Scientist: Which surface of the target does this nanobody cover? The target is a TusA-related sulfurtransferase from Clostridium gasigenes, and I number sequentially along each chain.

Target: MILIDGRGLSCPQPVVLTKKGLVEDKKGIDILVDCNTAKQNIIRYCEGVGYKVTIESKDEDILLKIRK

Starting nanobody: QVQLVESGGGLVQAGGSLRLSCAVSGRIPSNSLPGWFRQAPGKEREFVATILWDVDVPLYADSVKGRFTISRDTAKNMVFLQMNSLKIEDTALYYCAVEELGGIYYVDDPEDYDYWGQGTQVTVSS

Structure prediction before any mutation:
């Protein structure tokens, strides 16, 4: 079970960490991001490789729950 | 140095509730991951729940989802576990633990947690 704190990272780092996390746990991961661009890029990648992404707002942050 | 002291354990009938508290002494970094583990006699420690210290991002073991709620009070340096609908199989020694690493967290692996309390006993009777 993996949680990634991807806040404060430059593009494309949140997507890179998402890919690495999904290699380590193919059932899915959670990642926290702080901007809409990172969110959209992660959703595009994950849906392109067969994962579903659930979004939860955490004040100014965005939690992405990624499951197959 | 961080020290953890659990409290709130006890004897409760099945279907009942308990609230565990963990008092954290010392400074908790904002990127900390406090959590709860439990150990029944003759078994390995198992993950119960964790929450990110600086933002409300809780994660739960499947066996406790919907019954247990983890929370924290950053002003009082405390972590809580509200346990509802308790079952006999929830009987265990409950440990508070903290991981101080940033970035990627293996939240359910006890080997990744840096600090541990001494535990508080929860006993659920029929």
């Amino acid at each position: 079970m993996i949680l990634i704190d991807g806040r404060g990272l430059s593009c494309p780092q949140p997507v890179v960490l998402t890919k690495k996390g999904l290699v380590e746990d193919k059932k899915g991961i959670d990642i926290l991001v702080d901007c809409n661009t990172a969110k959209q890029n992660i959703i595009r990648y994950c849906e392109g490789v067969g994962y579903k992404v659930t979004i939860e707002s955490k004040d100014e942050d965005i939690l992405l729950k990624i499951r197959k | 140095q961080v020290q953890l002291v659990e409290s709130g354990g006890g004897l409760v009938q099945a279907g009942g509730s308990l609230r565990l508290s963990c008092a954290v002494s010392g400074r908790i970094p904002s990127n900390s991951l406090p959590g709860w583990f439990r150990q029944a006699p003759g078994k390995e420690r198992e993950f119960v729940a964790t929450i990110l210290w600086d933002v409300d991002v809780p994660l739960y073991a499947d066996s406790v989802k919907g019954r247990f709620t983890i929370s924290r009070d950053t002003a009082k340096n405390m972590v809580f576990l509200q346990m509802n609908s308790l079952k006999i199989e929830d009987t265990a020694l409950y440990y508070c633990a903290v991981e101080e690493l940033g970035g990627i967290y293996y939240v359910d692996d006890p080997e990744d947690y840096d600090y541990w309390g001494q535990g508080t006993q929860v006993t659920v009777s029929s």

Colleague: It covers the target's N-terminal strand and the neighboring sheet. The binder's CDR3 runs alongside that strand, with G103, Y105 and V107 making backbone hydrogen bonds to target D5, L3 and M1. CDR2 reaches target R7, K58 and L63, while framework residues F47 and L59 rest against target M1. All these structures are computed models, and the binding outcomes are predicted from them, not measured.

Scientist: What does Y106R do in CDR3?

Colleague: It ranks about level with the start, which remains the running best. The tyrosine lies against target I2 and hydrogen-bonds to target E24, whereas arginine forms a salt bridge with E24. The new charge pair may roughly offset the lost packing.

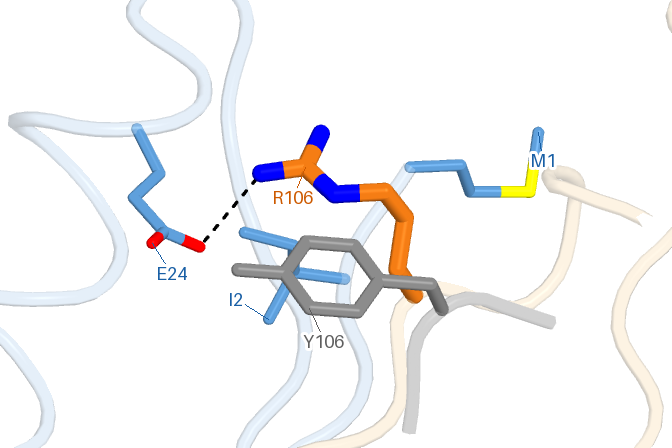
Y106R near target M1, I2 and E24, with the old side chain gray, the new one orange and target residues blue. In every panel, a dashed line is a polar contact in that particular model; only those that persist from model to model count as bonds in the text.

Scientist: And V57D, in CDR2?

Colleague: The modelled interface deteriorates. Valine sits against target K58 and L63, and with aspartate the binder has no reliable placement. Despite the lysine's positive charge, its hydrocarbon stem and the leucine probably make a patch that suits a nonpolar partner.

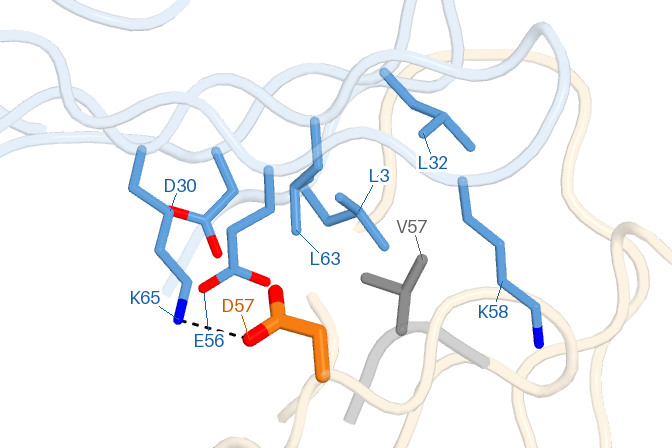
V57D with nearby target residues, including L32, K58 and L63.

Scientist: How does Y105F fare in CDR3?

Colleague: Predicted affinity is far lower. Tyrosine both pairs its backbone with target L3 and leans against that residue, but the variant's binding mode is uncertain. Only a hydroxyl is removed, and the contacts don't explain so large a drop.

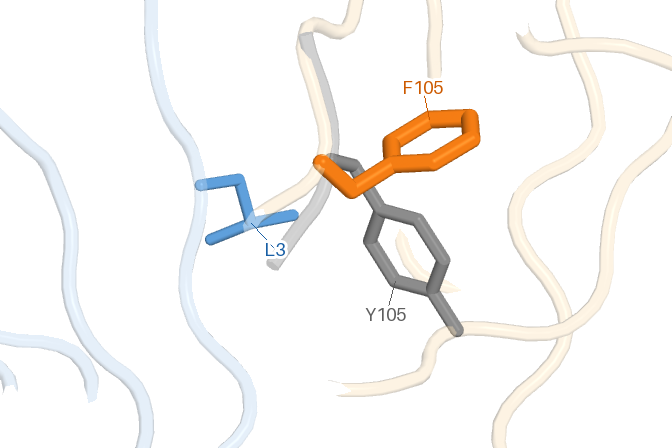
Y105F beside target L3.

Scientist: What about G103D, in the same loop?

Colleague: That variant ranks far lower. Glycine makes a backbone hydrogen bond with target D5, and no dependable complex emerges after the swap. An added side chain may crowd the pairing or strain the loop, and an acidic one could also repel D5.

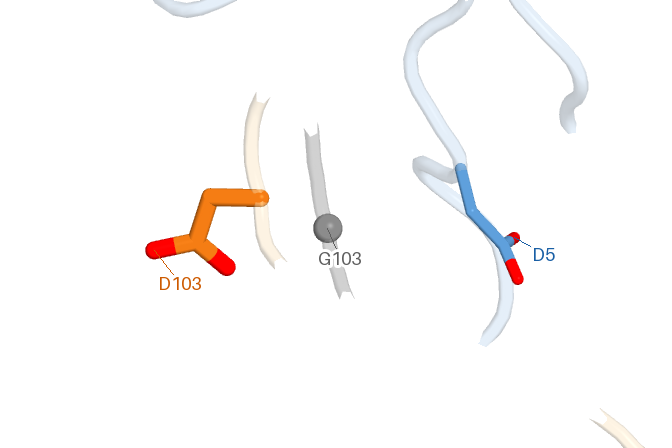
G103D beside target D5.

Scientist: What happens with P58G in CDR2?

Colleague: It is a much poorer predicted binder. Proline only grazes target K58, yet the glycine variant cannot be placed with confidence. Proline restricts the backbone and glycine frees it, so the loss may come from loosening CDR2.

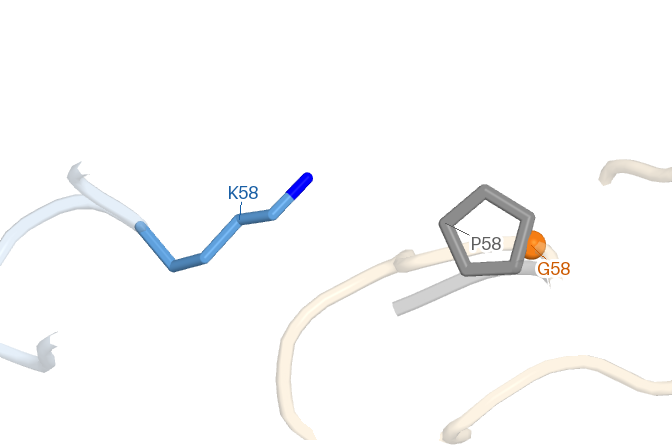
P58G near target K58, with the variant laid onto the earlier design's pose.

Scientist: And Y105I?

Colleague: The modelled interface deteriorates sharply. Tyrosine's backbone bond and packing with target L3 give way to an uncertain arrangement. Isoleucine is hydrophobic and generally comfortable in strands, so those properties alone seem insufficient here.

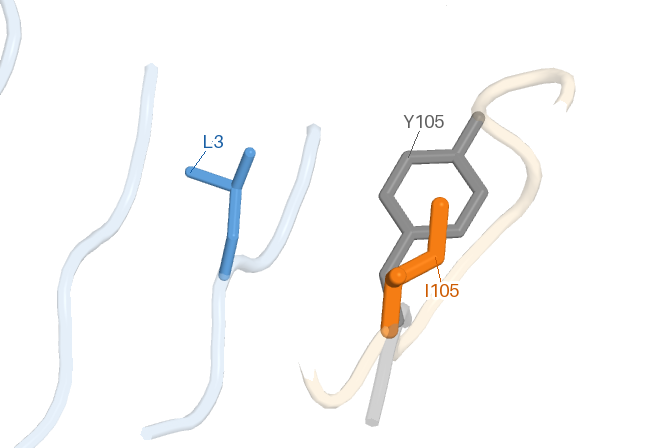
Y105I next to target L3.

Scientist: What does Y105Q give?

Colleague: It is inferior by the score, though the drop is smaller than with phenylalanine or isoleucine. The pose is again too doubtful to tell whether the bond to target L3 survives. A polar tip, which glutamine shares with tyrosine, might count for something.

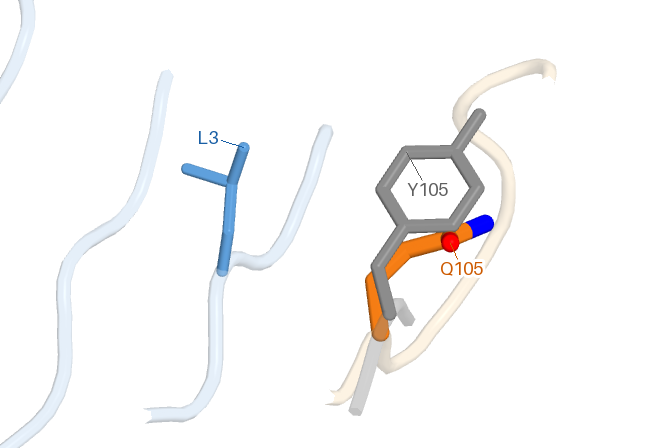
Y105Q alongside target L3.

Scientist: How about L101F, earlier in CDR3?

Colleague: The modelled interface improves, and this becomes the running best. Neither leucine nor phenylalanine holds a steady contact with the target here, so the contacts don't explain the gain. The ring may help shape the loop.

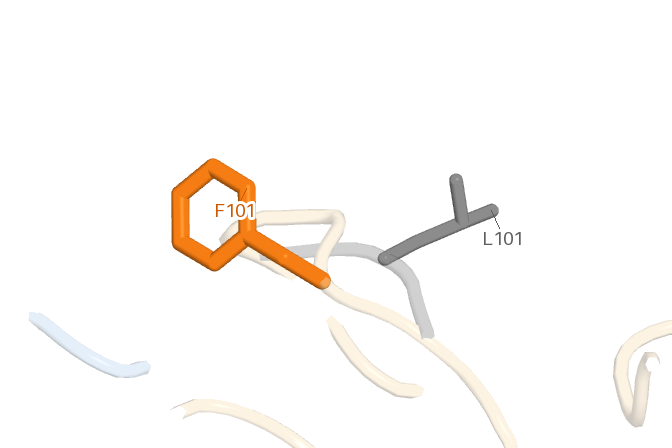
L101F, with no target residue close enough to be drawn.

Scientist: With F101 carried forward, what do L52Q in CDR2 and Y106L and D108E in CDR3 do together?

Colleague: Predicted affinity falls steeply. In the running best, L52 skims target R7 and L32, Y106 engages target I2 and E24, and D108 lies against target M1 and hydrogen-bonds to its backbone. The variant has no trustworthy pose. Glutamate's extra length could upset that bond, but no swap can be singled out.

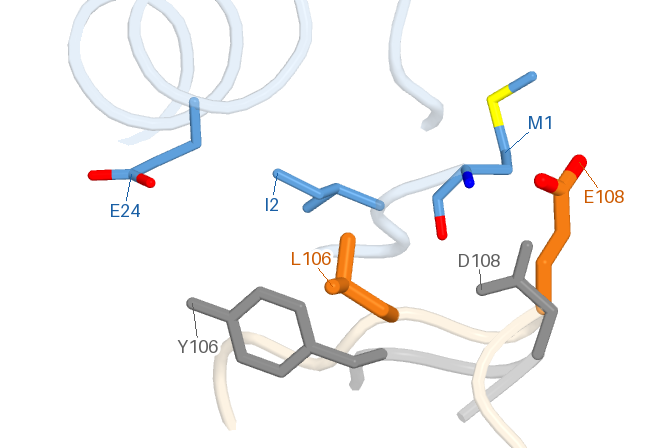
Y106L and D108E with target M1, I2 and E24.

Scientist: And P34I in CDR1, combined with E99M and Y105R in CDR3?

Colleague: This variant ranks higher, and all three swaps join the running best. Positions 34 and 99 have no consistent target contact before or after. R105 keeps the backbone bond to target L3 but loses tyrosine's packing, while binder F101 now settles against target L3, I4 and D5. The loop may have shifted so that this ring covers the strand, though the credit belongs to the combination.

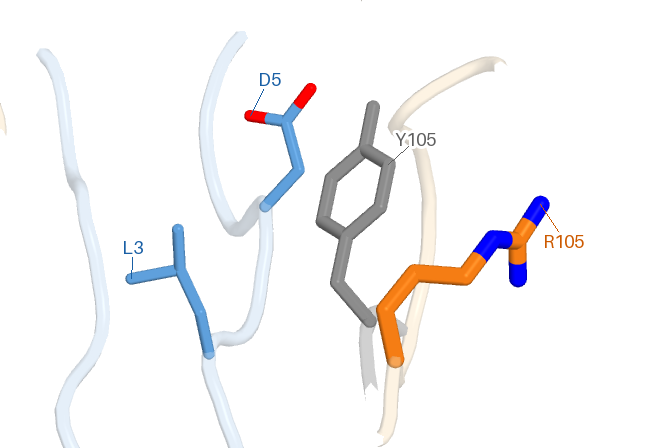
Y105R with target L3 and D5.

Scientist: What does D108L do?

Colleague: It makes a far poorer predicted binder. Aspartate touches target M1 and hydrogen-bonds to its backbone, while the leucine variant has no well-defined placement. A leucine side chain can pack but cannot hydrogen-bond, which suggests that the polar interaction matters.

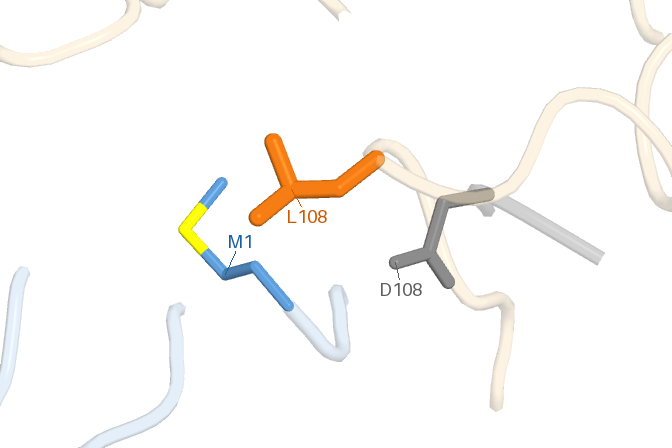
D108L beside target M1.

Scientist: And Y106V?

Colleague: Predicted affinity is much higher, making this the running best. Tyrosine's packing against target I2 and hydrogen bond to target E24 disappear, and valine only brushes target M1 and I2, so direct contacts don't account for the gain. Valine favors an extended backbone and may steady the strand pairing made by binder R105 and V107 on either side.

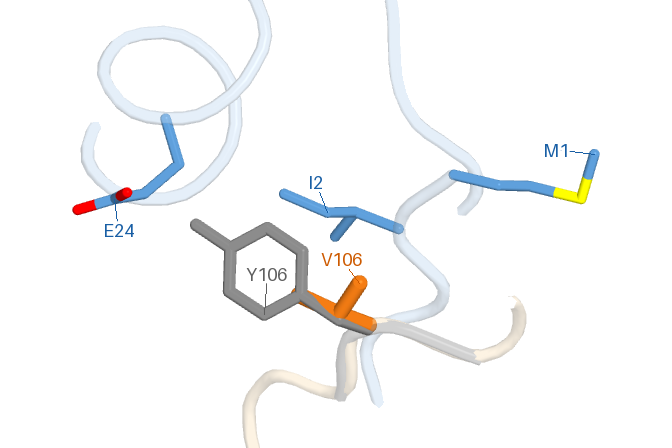
Y106V near target M1, I2 and E24.

Scientist: Keeping V106, how does P58Q compare?

Colleague: The ranking is essentially unchanged, so proline stays. Its slight touch on target K58 is lost, and glutamine makes no lasting contact. Proline's ring thus seems dispensable in this background, and the earlier trouble may reflect glycine's unusual flexibility.

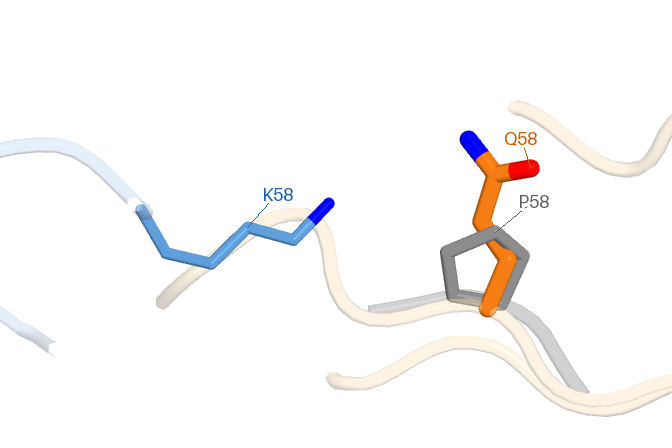
P58Q near target K58.

Scientist: What about D112R, toward the end of CDR3?

Colleague: It ranks lower. Neither residue contacts the target steadily, but other contacts move. Binder I104 gains packing with target I2, while F101 loses it with target L3, and binder N31 loses the hydrogen bonds it makes to target D5 and R7 in the running best. Reversing the charge may alter how the loops sit.

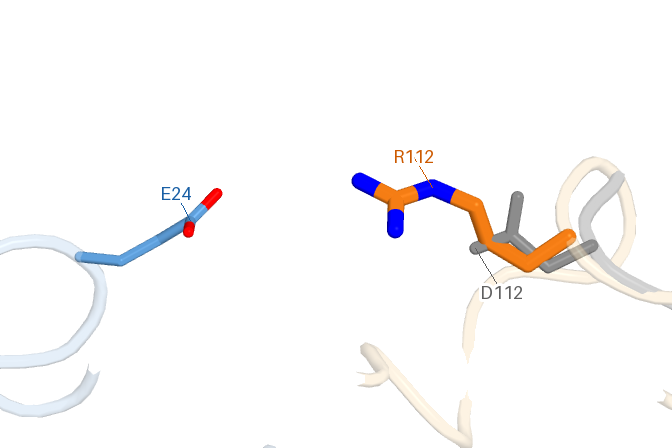
D112R with target E24.

Scientist: What comes of L33A in CDR1, together with G102P and D108E in CDR3?

Colleague: The variant is far inferior by the score. Beforehand, L33 lightly touches target L3, G102 lightly touches target D5, and D108 bonds to the backbone of target M1. Afterward, the complex is uncertain. Proline could distort the loop beside the paired segment, and D108E has now appeared in two steep losses, but neither swap is isolated.

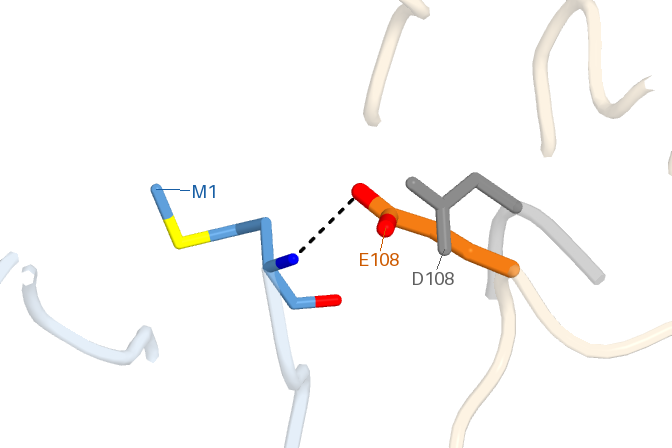
D108E beside target M1.

Scientist: And L33K with G103S and V106I?

Colleague: The modelled interface deteriorates greatly. L33 and V106 have only glancing contacts with the target's N-terminal stretch, while G103 supplies the backbone bond to target D5. The variant cannot be positioned reliably. Together with G103D, this fits a need for glycine at 103, although either other swap could contribute.

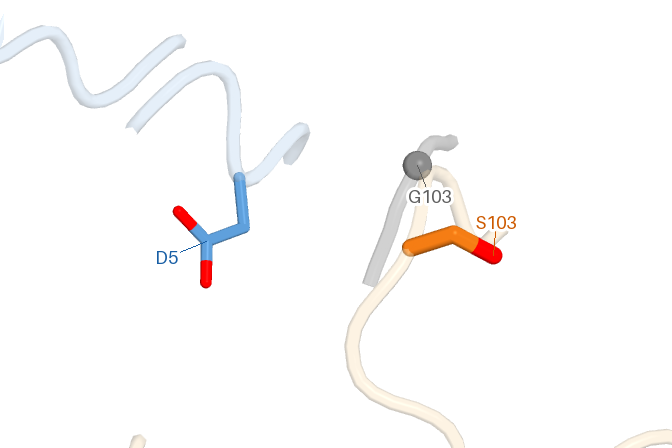
G103S beside target D5.

Scientist: What does D56W do in CDR2?

Colleague: Predicted affinity is lower. The backbone hydrogen bond to target K58 is replaced by a ring spread across target E56, S57, K58, D61 and L63, and binder L52 gains contact with target L3. However, binder N31 loses its bonds to target D5 and R7, and binder V55 comes away from K58. The bulky ring seems to win local packing by displacing other parts of the interface.

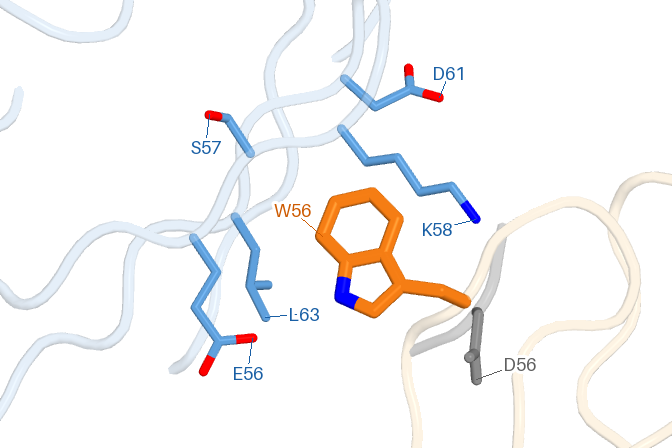
D56W among target E56, S57, K58, D61 and L63.

Scientist: Which design is best overall?

Colleague: The one carrying P34I, E99M, L101F, Y105R and Y106V. It ranks far higher than the start, and its interface is predicted with confidence.

Final nanobody: QVQLVESGGGLVQAGGSLRLSCAVSGRIPSNSLIGWFRQAPGKEREFVATILWDVDVPLYADSVKGRFTISRDTAKNMVFLQMNSLKIEDTALYYCAVMEFGGIRVVDDPEDYDYWGQGTQVTVSS

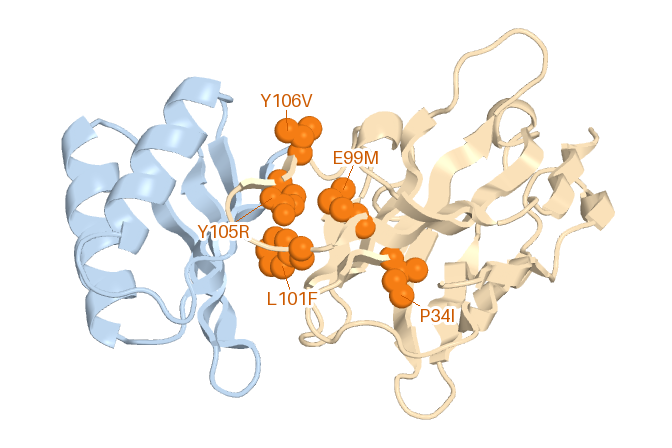
The whole final complex, with the target pale blue, the binder pale orange and side chains that differ from the start as orange spheres.

Scientist: So what does this target want from a binder?

Colleague: The predictions favor a CDR3 that pairs backbone to backbone with the target's N-terminal stretch, through binder positions 103, 105 and 107. They favor glycine at 103 and a compact valine at 106, with no need to reach target E24. At 105, arginine works in the company of I34 and M99, whereas phenylalanine, isoleucine and glutamine each fall below the starting tyrosine.

Around that pairing, the models favor nonpolar side chains. Binder F101 covers target L3 through D5, I104 meets target I4, L17 and K20, and F47, L59 and V107 gather around target M1. In CDR2, V55 and V57 rest against target K58, with V57 also reaching L63. Polar contacts secure both ends: binder D108 bonds to the backbone of target M1, N31 bonds to target D5 and R7, and D54 forms a salt bridge with R7. Several of these positions are never varied, so their roles rest on the modelled structure alone.

The predictions disfavor aspartate at binder 57 or 103, glycine at 58, leucine at 108, arginine at 112 and tryptophan at 56. They appear to reward side chains that let the loops sit well along the target's strand more than side chains that simply add contact.